Shaping a nanobody against an archaeal peptidase A2 domain

An exposed patch of beta strands and loops poses an awkward chemical problem when its greasy side chains lie among lysines and a glutamate. A binder has to cover the nonpolar surface while leaving the neighboring charges either a partner or access to water. The patch studied here belongs to a peptidase A2 domain-containing protein from a Thermoprotei archaeon, and the binder was a nanobody. All structures and binding effects described here are computed predictions, and they may be mistaken.

Target sequence: MKILYKRNMPIVRIRVKGLKGEKEYEAYLDTGASKCLVPEKDAEEIGLPYAGDMEIITGTGKDYIKLYKAIVKFLNKEYTILIFGKNLPEQAAIKAIVGRDILDNYKICFNGKAKEIEISELH

Starting nanobody: QVQLQESGGGLVQAGGSLRLSCAVSGIFSSDTIMYWYRQAPGKQRELVAIIGNNDFTMYADSAKGRFTISRDNTKNTVYLQMDNLKPEDTAVYYCNANRNGDDYWGQGTQVTVSS

Backbone model:
């Protein structure tokens, strides 16, 4: 299937479902991220169960990021996964990320010339 | 075509236990996400418990510590073990499956908890 870029970025609409509600995001496809990410405040608002902290290595040393249990709908499929919760600046253009936890299920071609994503399921 | 059938509901005294079953017929796989919902009279349907891929589980606060969702893939059946039942647990309980973006619903089973 082919998906056009949005704002010159590989963005796909996703839905994240928790125990108290759900939210829809325009999420950036990020092969550099191990897990999906949503704002921490949203994770708490829709009732994603907190699942502990994960140690991460930053340019300034060790830090911690919160993990949440979530149901993520991506391309008409639902995934039960652990995702990162992190608040981003309000001016940030992108509030959510799709990581390799989902992307590794697919063959993905980023066509920068055509400004589109070609994506197919791995069988 | 997937069909869901709940069973195991009934009348029980407060503090008692019930085990609900959701039998799944048709094409079924271990990556199917299974849900238990409940709907009390005059209330909106609410999510109670989820079992997902690799038996990943989530529980609503009202169920945590008292209810246990589980799955037996050899019988294509999902269970909701409900312990220490309270009158506020009185509701019709529904199982729900999501597979390849399609939602499937059972017809529901009544649970009534008397004090």
């Amino acid at each position: 299937m082919k998906i056009l870029y949005k704002r010159n970025m590989p963005i796909v609409r996703i839905r994240v479902k928790g125990l108290k509600g759900e939210k829809e995001y325009e999420a950036y496809l990020d092969t550099g991220a191990s897990k999906c990410l949503v704002p921490e405040k949203d994770a708490e608002e829709i009732g994603l169960p907190y699942a502990g902290d994960m140690e991460i290595i930053t340019g300034t040393g060790k830090d911690y990021i919160k993990l949440y249990k979530a149901i993520v709908k991506f391309l008409n499929k639902e995934y039960t996964i652990l995702i990162f919760g992190k608040n981003l600046p309000e001016q940030a253009a992108i509030k959510a990320i799709v990581g390799r936890d989902i992307l590794d299920n697919y063959k993905i071609c980023f066509n920068g010339k055509a400004k589109e994503i070609e994506i197919s399921e791995l069988h | 075509q997937v069909q869901l059938q709940e069973s195991g509901g009934g009348l029980v005294q407060a503090g008692g236990s019930l085990r609900l079953s959701c039998a799944v017929s048709g094409i079924f796989s271990s990556d199917t996400i299974m849900y238990w919902y409940r709907q009390a009279p005059g209330k909106q349907r609410e999510l109670v418990a989820i079992i997902g891929n690799n038996d990943f589980t989530m529980y609503a606060d009202s169920a945590k510590g008292r209810f246990t969702i589980s799955r037996d893939n050899t019988k294509n059946t999902v269970y909701l073990q409900m312990d220490n039942l309270k009158p506020e647990d009185t509701a019709v309980y529904y199982c729900n499956a999501n597979r390849n973006g399609d939602d499937y619903w059972g017809q529901g089973t009544q649970v009534t908890v008397s004090s």

Residues are numbered sequentially along each chain, without an antibody numbering scheme. In the starting model, the nanobody's CDR1 placed Ile33 against target Glu78 and Thr80, and Tyr35 against target Ile71 and Glu78. CDR2 reached target Leu19, Pro49, Lys69, Ile71 and Thr80 through Leu82, while framework Leu47 rested on target Leu19. Every mutation below was in the nanobody, and each step was made from, and compared with, the best design so far.

The first step combined Tyr35Phe, Phe56Tyr and Tyr59Phe, and the calculation strongly disfavored it. No reliable binding pose emerged. Tyr35 lost the hydroxyl that had hydrogen-bonded to target Glu78, while Phe56 gained one where it had lain against target Lys69, Thr80, Ile81 and Leu82. Tyr59 had only grazed target Leu19. Removing a charge's partner or crowding a polar group into a packed spot could each have been costly.

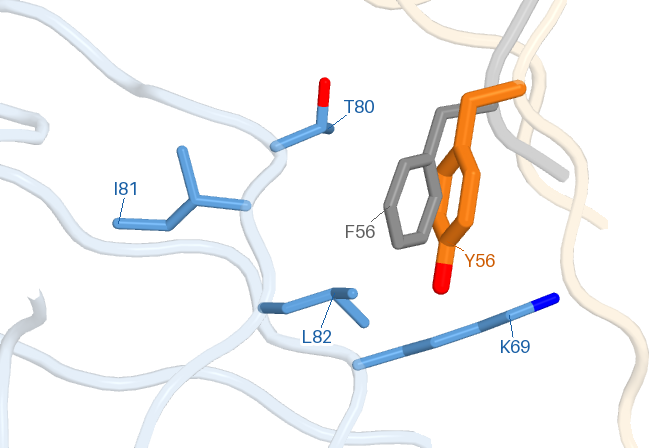
Phe56Tyr overlaid on the earlier pose near target Lys69, Thr80, Ile81 and Leu82, with the old side chain gray, the new one orange and target residues blue. Here and below, any dashes link polar atoms that lie close in one sampled model; only those that persist from model to model count as bonds in the text.

Gly52Lys, Tyr59His and Asn100Arg came next and were also heavily disfavored, leaving the model unable to place the nanobody with confidence. The original residues had merely brushed target Thr80, Leu19 and Asn76, respectively. Lysine may have been too large for the glycine's space, and added positive charge may have suited this lysine-rich surface poorly.

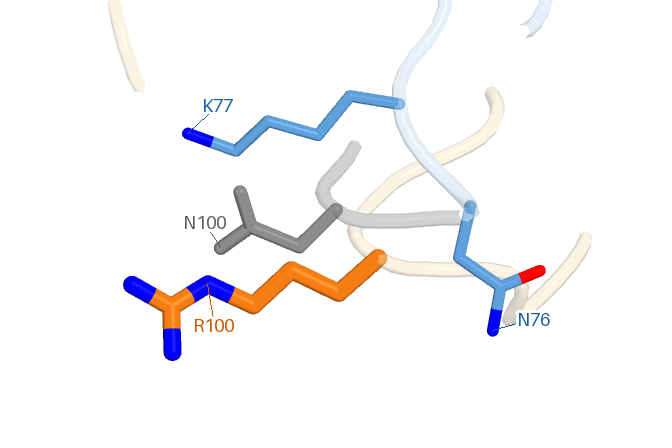
Asn100Arg overlaid on the earlier pose, beside target Asn76 and Lys77.

Asp103Ser, on its own, was favored by the calculation and gave a new best design so far. Neither residue at this CDR3 position made a lasting contact with the target, so the contacts do not explain the gain. An indirect effect on the loop's shape is possible.

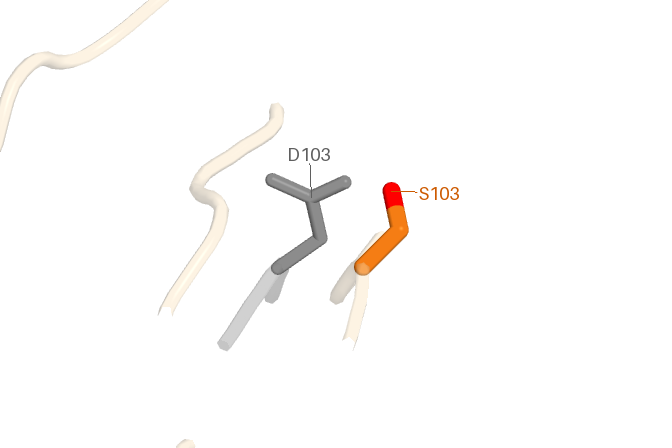
Asp103Ser, with no target residue close enough to be drawn.

With Ser103 carried forward, Tyr59Leu and Asn98Arg made little difference to the calculation and were not kept. Leu59 skimmed target Leu19 as the tyrosine had, and nanobody Met58 picked up a contact with target Gly18. In CDR3, Arg98 replaced the asparagine's hydrogen bond to target Glu78 with a salt bridge, but also brought its positive charge near target Lys17. Attraction and repulsion may have roughly canceled.

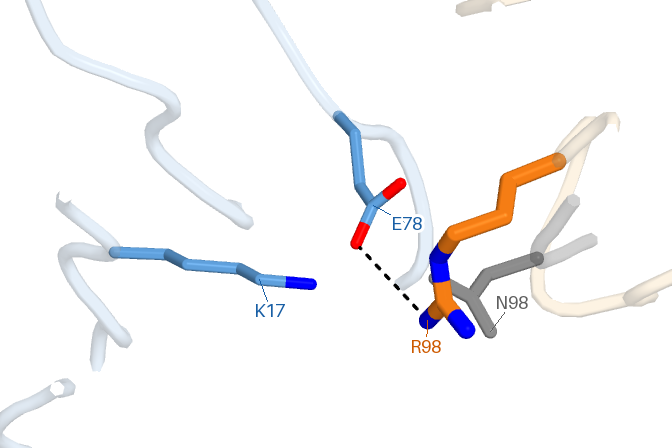
Asn98Arg with target Lys17 and Glu78.

The single mutation Tyr35Asn was strongly disfavored, and no dependable pose remained. The tyrosine had packed against target Lys17 and Ile71 while hydrogen-bonding to Glu78. Asparagine can form hydrogen bonds too, but it is much shorter and has no ring, so it probably could neither cover the isoleucine nor reach the glutamate.

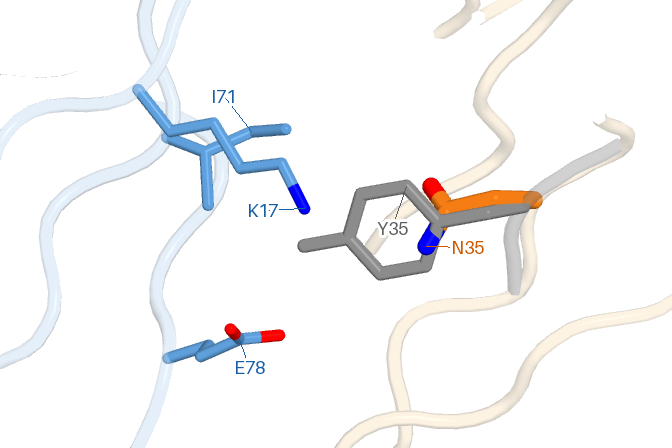
Tyr35Asn overlaid on the earlier pose, among target Lys17, Ile71 and Glu78.

Together, Ile33Asn, Phe56Thr and Asn98Arg were disfavored by a wide margin, with the complex left uncertain. Ile33 had covered target Glu78, Tyr79 and Thr80, and Phe56 had covered target Lys69, Thr80 and Ile81. Since Arg98 had been tolerated earlier, the likelier cause was trading these nonpolar side chains for small polar ones, although their shares cannot be separated.

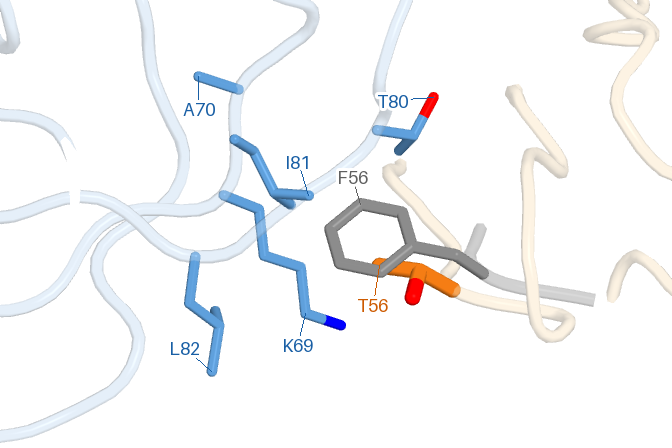
Phe56Thr with target Lys69, Ala70, Thr80, Ile81 and Leu82.

The calculation also strongly disfavored Tyr35Ala, Thr57Ile and Asn98Val, and offered no trustworthy pose. Alanine and valine removed the side chains through which Tyr35 and Asn98 had hydrogen-bonded to target Glu78, and the tyrosine's packing went too. Thr57 had bonded to target Lys69 through its own backbone, which isoleucine could in principle still do, so its part was unclear.

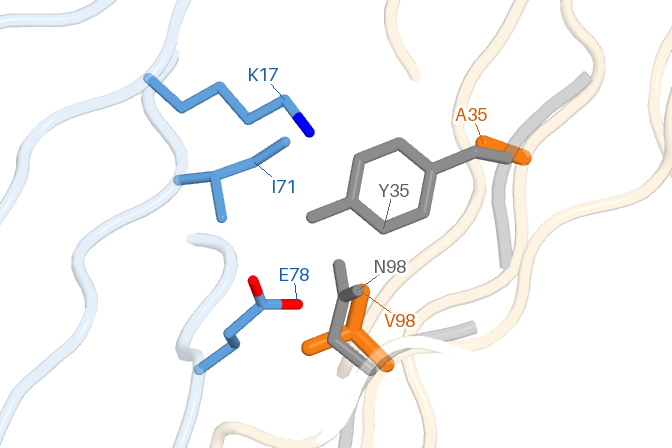
Tyr35Ala and Asn98Val overlaid on the earlier pose, with target Lys17, Ile71 and Glu78.

Pairing Tyr35Glu with Ile50Tyr was sharply disfavored, again without a convincing pose. Both original residues had rested on target Ile71. A glutamate at 35 would lack the ring and set a negative charge near target Glu78, while a tyrosine at 50 may have been too bulky for the space over Ile71.

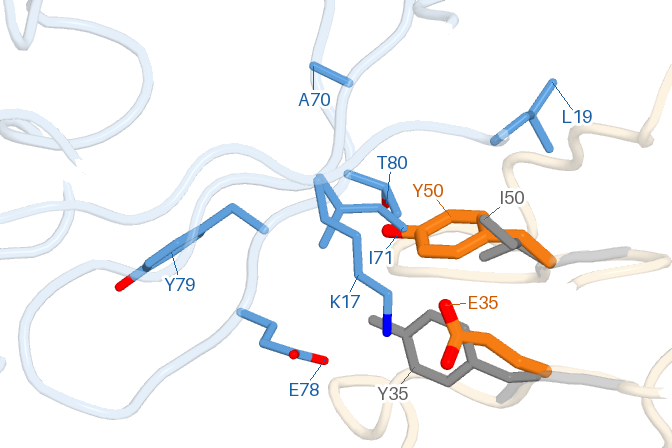
Ile50Tyr and Tyr35Glu overlaid on the earlier pose, with target residues including Lys17, Leu19, Ile71 and Glu78.

Thr57Ile, Asn98Tyr and Asp102Gln formed the next step, which the calculation heavily disfavored. The nanobody's placement became unreliable. Asp102 had held no persistent target contact, whereas Thr57 had bonded to target Lys69 and Asn98 to target Glu78. A rigid ring at 98 might have fitted badly there, but the other two mutations could equally have contributed.

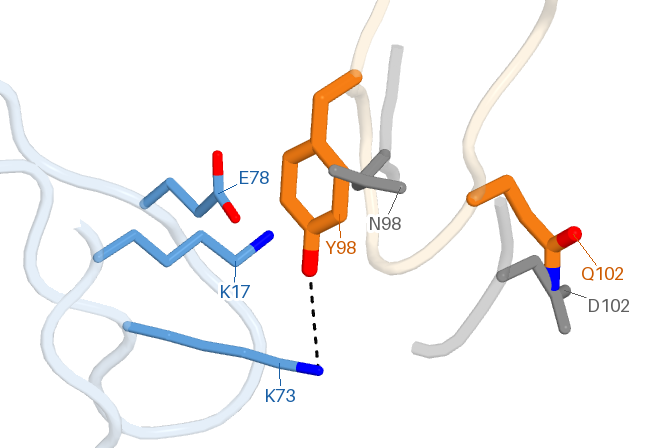
Asn98Tyr and Asp102Gln with target Lys17, Lys73 and Glu78.

Ile33Val with Met58Asp was strongly disfavored and yielded no credible pose. Valine trimmed just one carbon from the side chain lying on target Glu78 through Thr80. The change at 58 was more drastic, because methionine had spread across target Leu19, Pro49, Lys69 and Ile71. A short, charged aspartate would cover that largely greasy patch poorly, making it the more plausible cause.

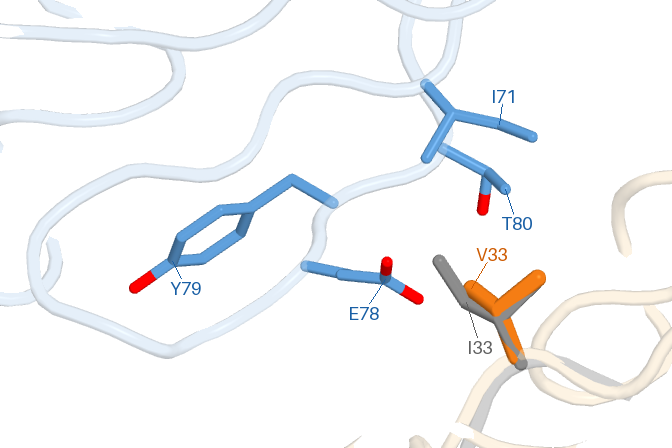
Ile33Val overlaid on the earlier pose, with target Ile71, Glu78, Tyr79 and Thr80.

Ile50Val and Asn100Glu were strongly favored by the calculation, and both entered the best design so far. Val50 still packed on target Ile71, and Glu100 touched target Asn76 as lightly as the asparagine had, so the contacts alone do not account for the gain. The smaller valine may have let the surfaces settle together, or the negative charge may have complemented the target's lysines. Neither mutation was tried alone.

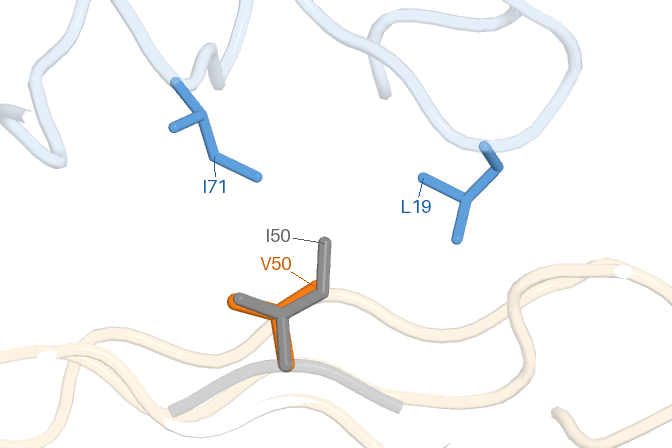
Ile50Val with target Leu19 and Ile71.

On this new background, Ile33Gln and Asn98Arg were strongly disfavored, and the pose became doubtful. Ile33 had lain on target Glu78, Tyr79 and Thr80, and Asn98 had both packed against and hydrogen-bonded to Glu78. As before, suspicion fell on the polar replacement at 33, though Arg98 might also have fitted this background less well.

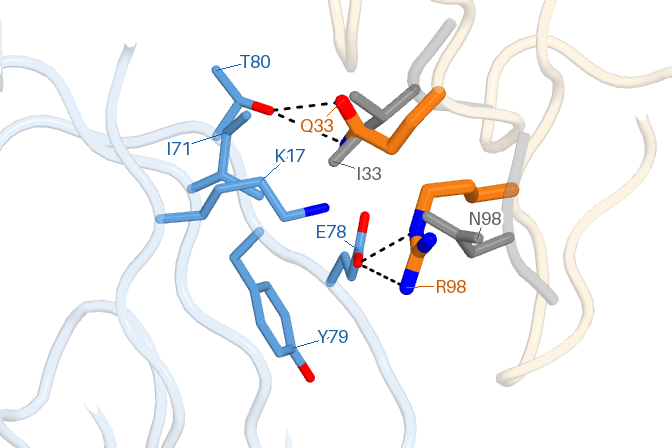
Ile33Gln and Asn98Arg with target Lys17, Ile71 and Glu78 through Thr80.

The calculation heavily disfavored Val50Ile, Gly52Lys and Thr57Ile, and could not settle on a pose. Position 50, over target Ile71, had accommodated isoleucine in the starting design, so that reversal alone seemed unlikely to undo the complex. Lys52 beside target Thr80 and Ile57 beside target Lys69 had each appeared in disfavored variants before, though always with other mutations.

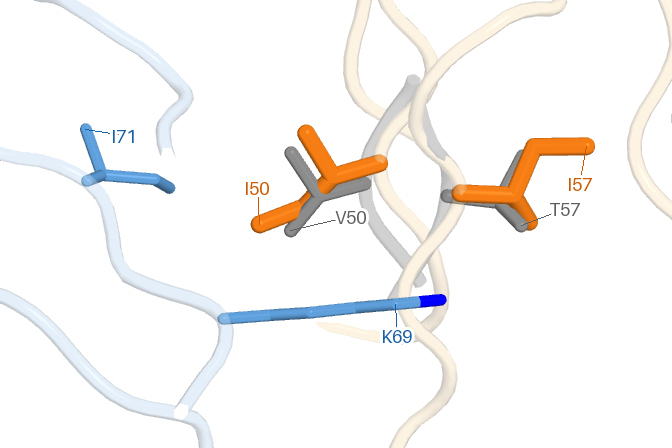
Val50Ile and Thr57Ile with target Lys69 and Ile71.

Changing CDR2 by Asn53Tyr, Thr57Tyr and Met58Ala was likewise strongly disfavored, with no secure placement on the target. Asn53 had hydrogen-bonded to target Thr80, and Thr57 to target Lys69. Alanine removed most of a side chain that had reached target Gly18, Leu19, Pro49, Lys69 and Ile71. The result probably reflected lost packing, crowding by the new rings, or both.

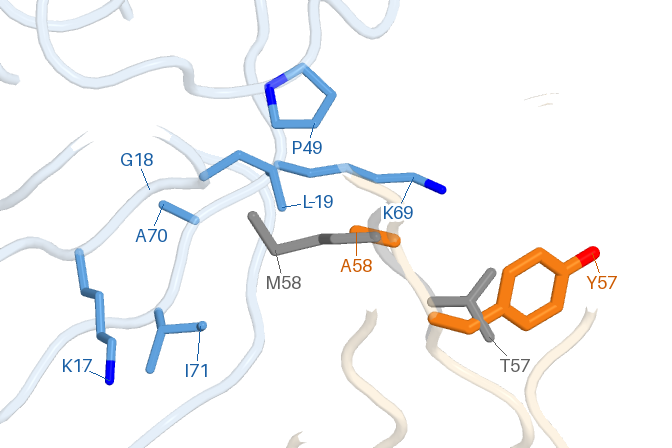
Met58Ala and Thr57Tyr overlaid on the earlier pose, with target residues including Leu19, Pro49, Lys69 and Ile71.

Gly52Trp and Asn53Ser were disfavored by a large margin and gave no clear pose. Gly52 had just touched target Thr80 with no side chain at all, so tryptophan, like lysine before it, may have found no room. The shorter serine may also have missed Asn53's hydrogen bond to that threonine.

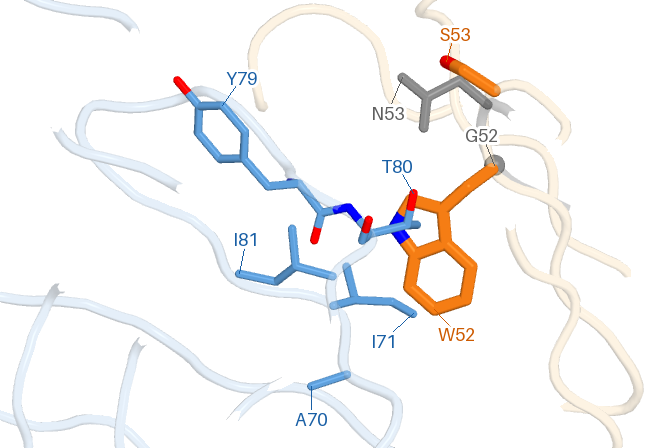
Gly52Trp and Asn53Ser overlaid on the earlier pose, with target Ala70, Ile71 and Tyr79 through Ile81.

Tyr59Met alone was neither favored nor disfavored, and the best design so far stood. Methionine grazed target Leu19 just as tyrosine had, while nanobody Met58 added a contact with target Ala70. Position 59 seemed peripheral enough to do without its ring.

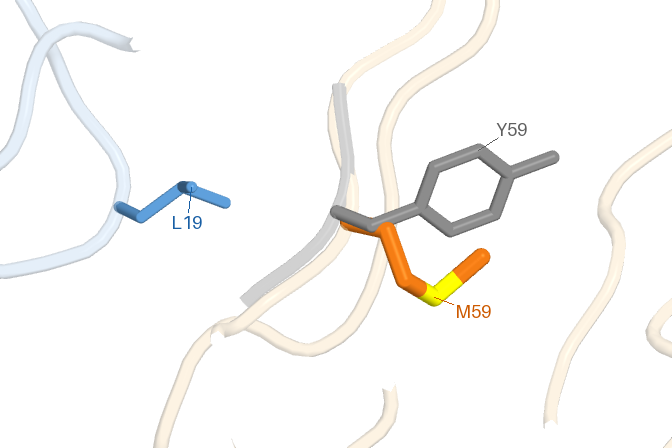
Tyr59Met beside target Leu19.

Ile33Leu with Gly101Glu was strongly disfavored, although here a pose persisted. Leu33 kept target Glu78 and Thr80 but exchanged Tyr79 for Ile71. Where Gly101 had brushed target Lys73 and Asn76, Glu101 hydrogen-bonded to Asn76, and nanobody Asn98 stopped packing on target Glu78. The new bond did not rescue the design, perhaps because leucine's different branching or the loss of a flexible glycine disturbed the fit around Glu78.

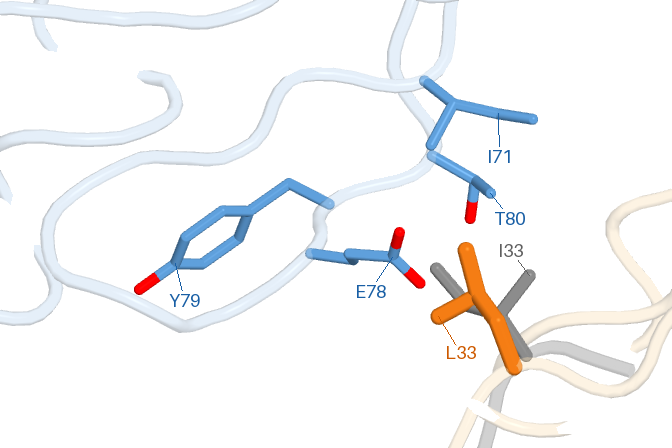
Ile33Leu with target Ile71, Glu78, Tyr79 and Thr80.

Tyr35Arg was disfavored by the calculation, though less severely than the other variants at this position. Arginine formed a salt bridge with target Glu78, but it gave up the ring's packing on target Lys17 and Ile71 and placed like charge near that lysine. Nanobody Tyr37 also lost its hydrogen bond to Lys17, and Met58 lost contact with Ile71. Reaching the glutamate may have preserved the pose without making up for these losses.

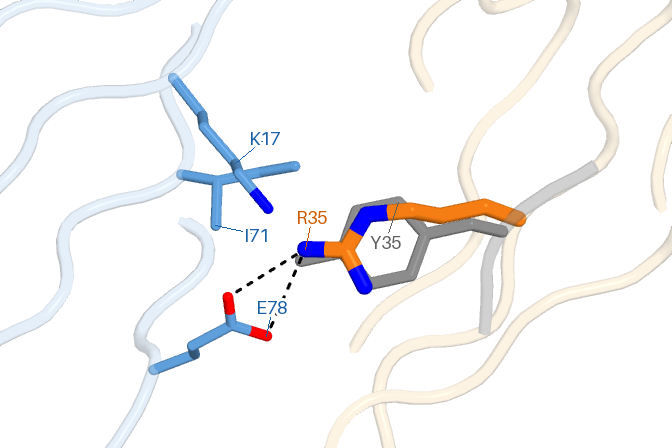
Tyr35Arg among target Lys17, Ile71 and Glu78.

The combination of Met34Val, Asn54Gly and Tyr59Met was favored, and all three were kept. Positions 34 in CDR1 and 54 in CDR2 had no stable target contact before or after, and Met59 still only skimmed target Leu19. Nanobody Phe56 and Met58 both gained packing on target Ala70. Because Tyr59Met alone had been neutral, the benefit probably involved Val34, Gly54 or both, perhaps through subtle reshaping of the loops.

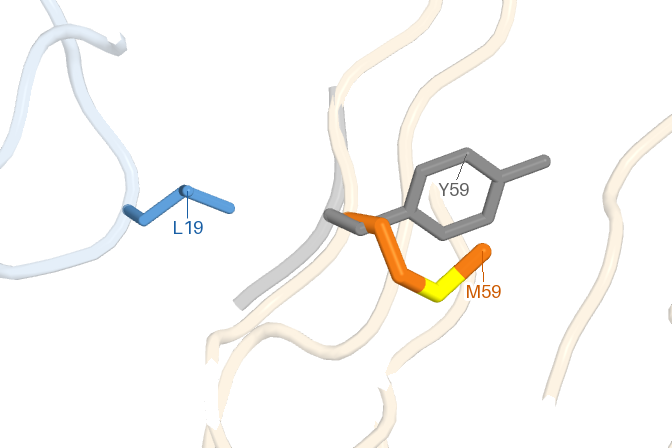
Tyr59Met as modeled in this variant, beside target Leu19.

That design was the best overall. It carried Met34Val, Ile50Val, Asn54Gly, Tyr59Met, Asn100Glu and Asp103Ser, was strongly favored over the start, and had a confidently predicted interface.

Final nanobody: QVQLQESGGGLVQAGGSLRLSCAVSGIFSSDTIVYWYRQAPGKQRELVAVIGNGDFTMMADSAKGRFTISRDNTKNTVYLQMDNLKPEDTAVYYCNANREGDSYWGQGTQVTVSS

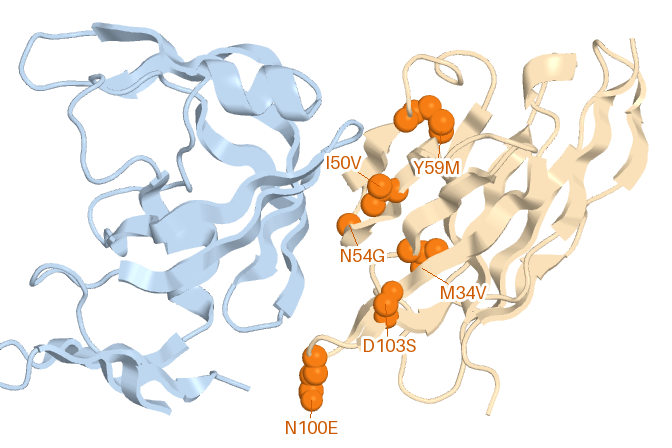
The whole final complex, with the target pale blue, the nanobody pale orange and side chains that differ from the start shown as orange spheres.

Against this target, the predictions favor a nonpolar cover edged with neutral hydrogen-bonding groups. The clearest preference is for tyrosine at nanobody position 35, which packs on target Ile71 and Lys17 while bonding to Glu78. Nanobody Asn98 also partners Glu78, and Tyr37 partners Lys17. The cover comes from Ile33 over target Glu78 and Thr80, Leu47 over Leu19, a compact Val50 over Ile71, an aromatic Phe56 over Lys69, Ala70, Thr80 and Ile81, and a long, flexible Met58 across Leu19, Pro49 and Lys69 through Ile71. The backbones of nanobody Asn53 and Thr57 add hydrogen bonds to target Thr80 and Lys69.

The predictions argue against small or polar replacements at nanobody positions 33, 56 and 58, and against bulk at 50, 52 and 57, although that evidence comes from combined mutations. They show no advantage in reaching for target Glu78 with arginine, probably because Lys17 lies so close. The favored changes were a slightly smaller side chain at 50 and substitutions at or beyond the rim of the interface, with the central tyrosine and its hydrogen bond left intact.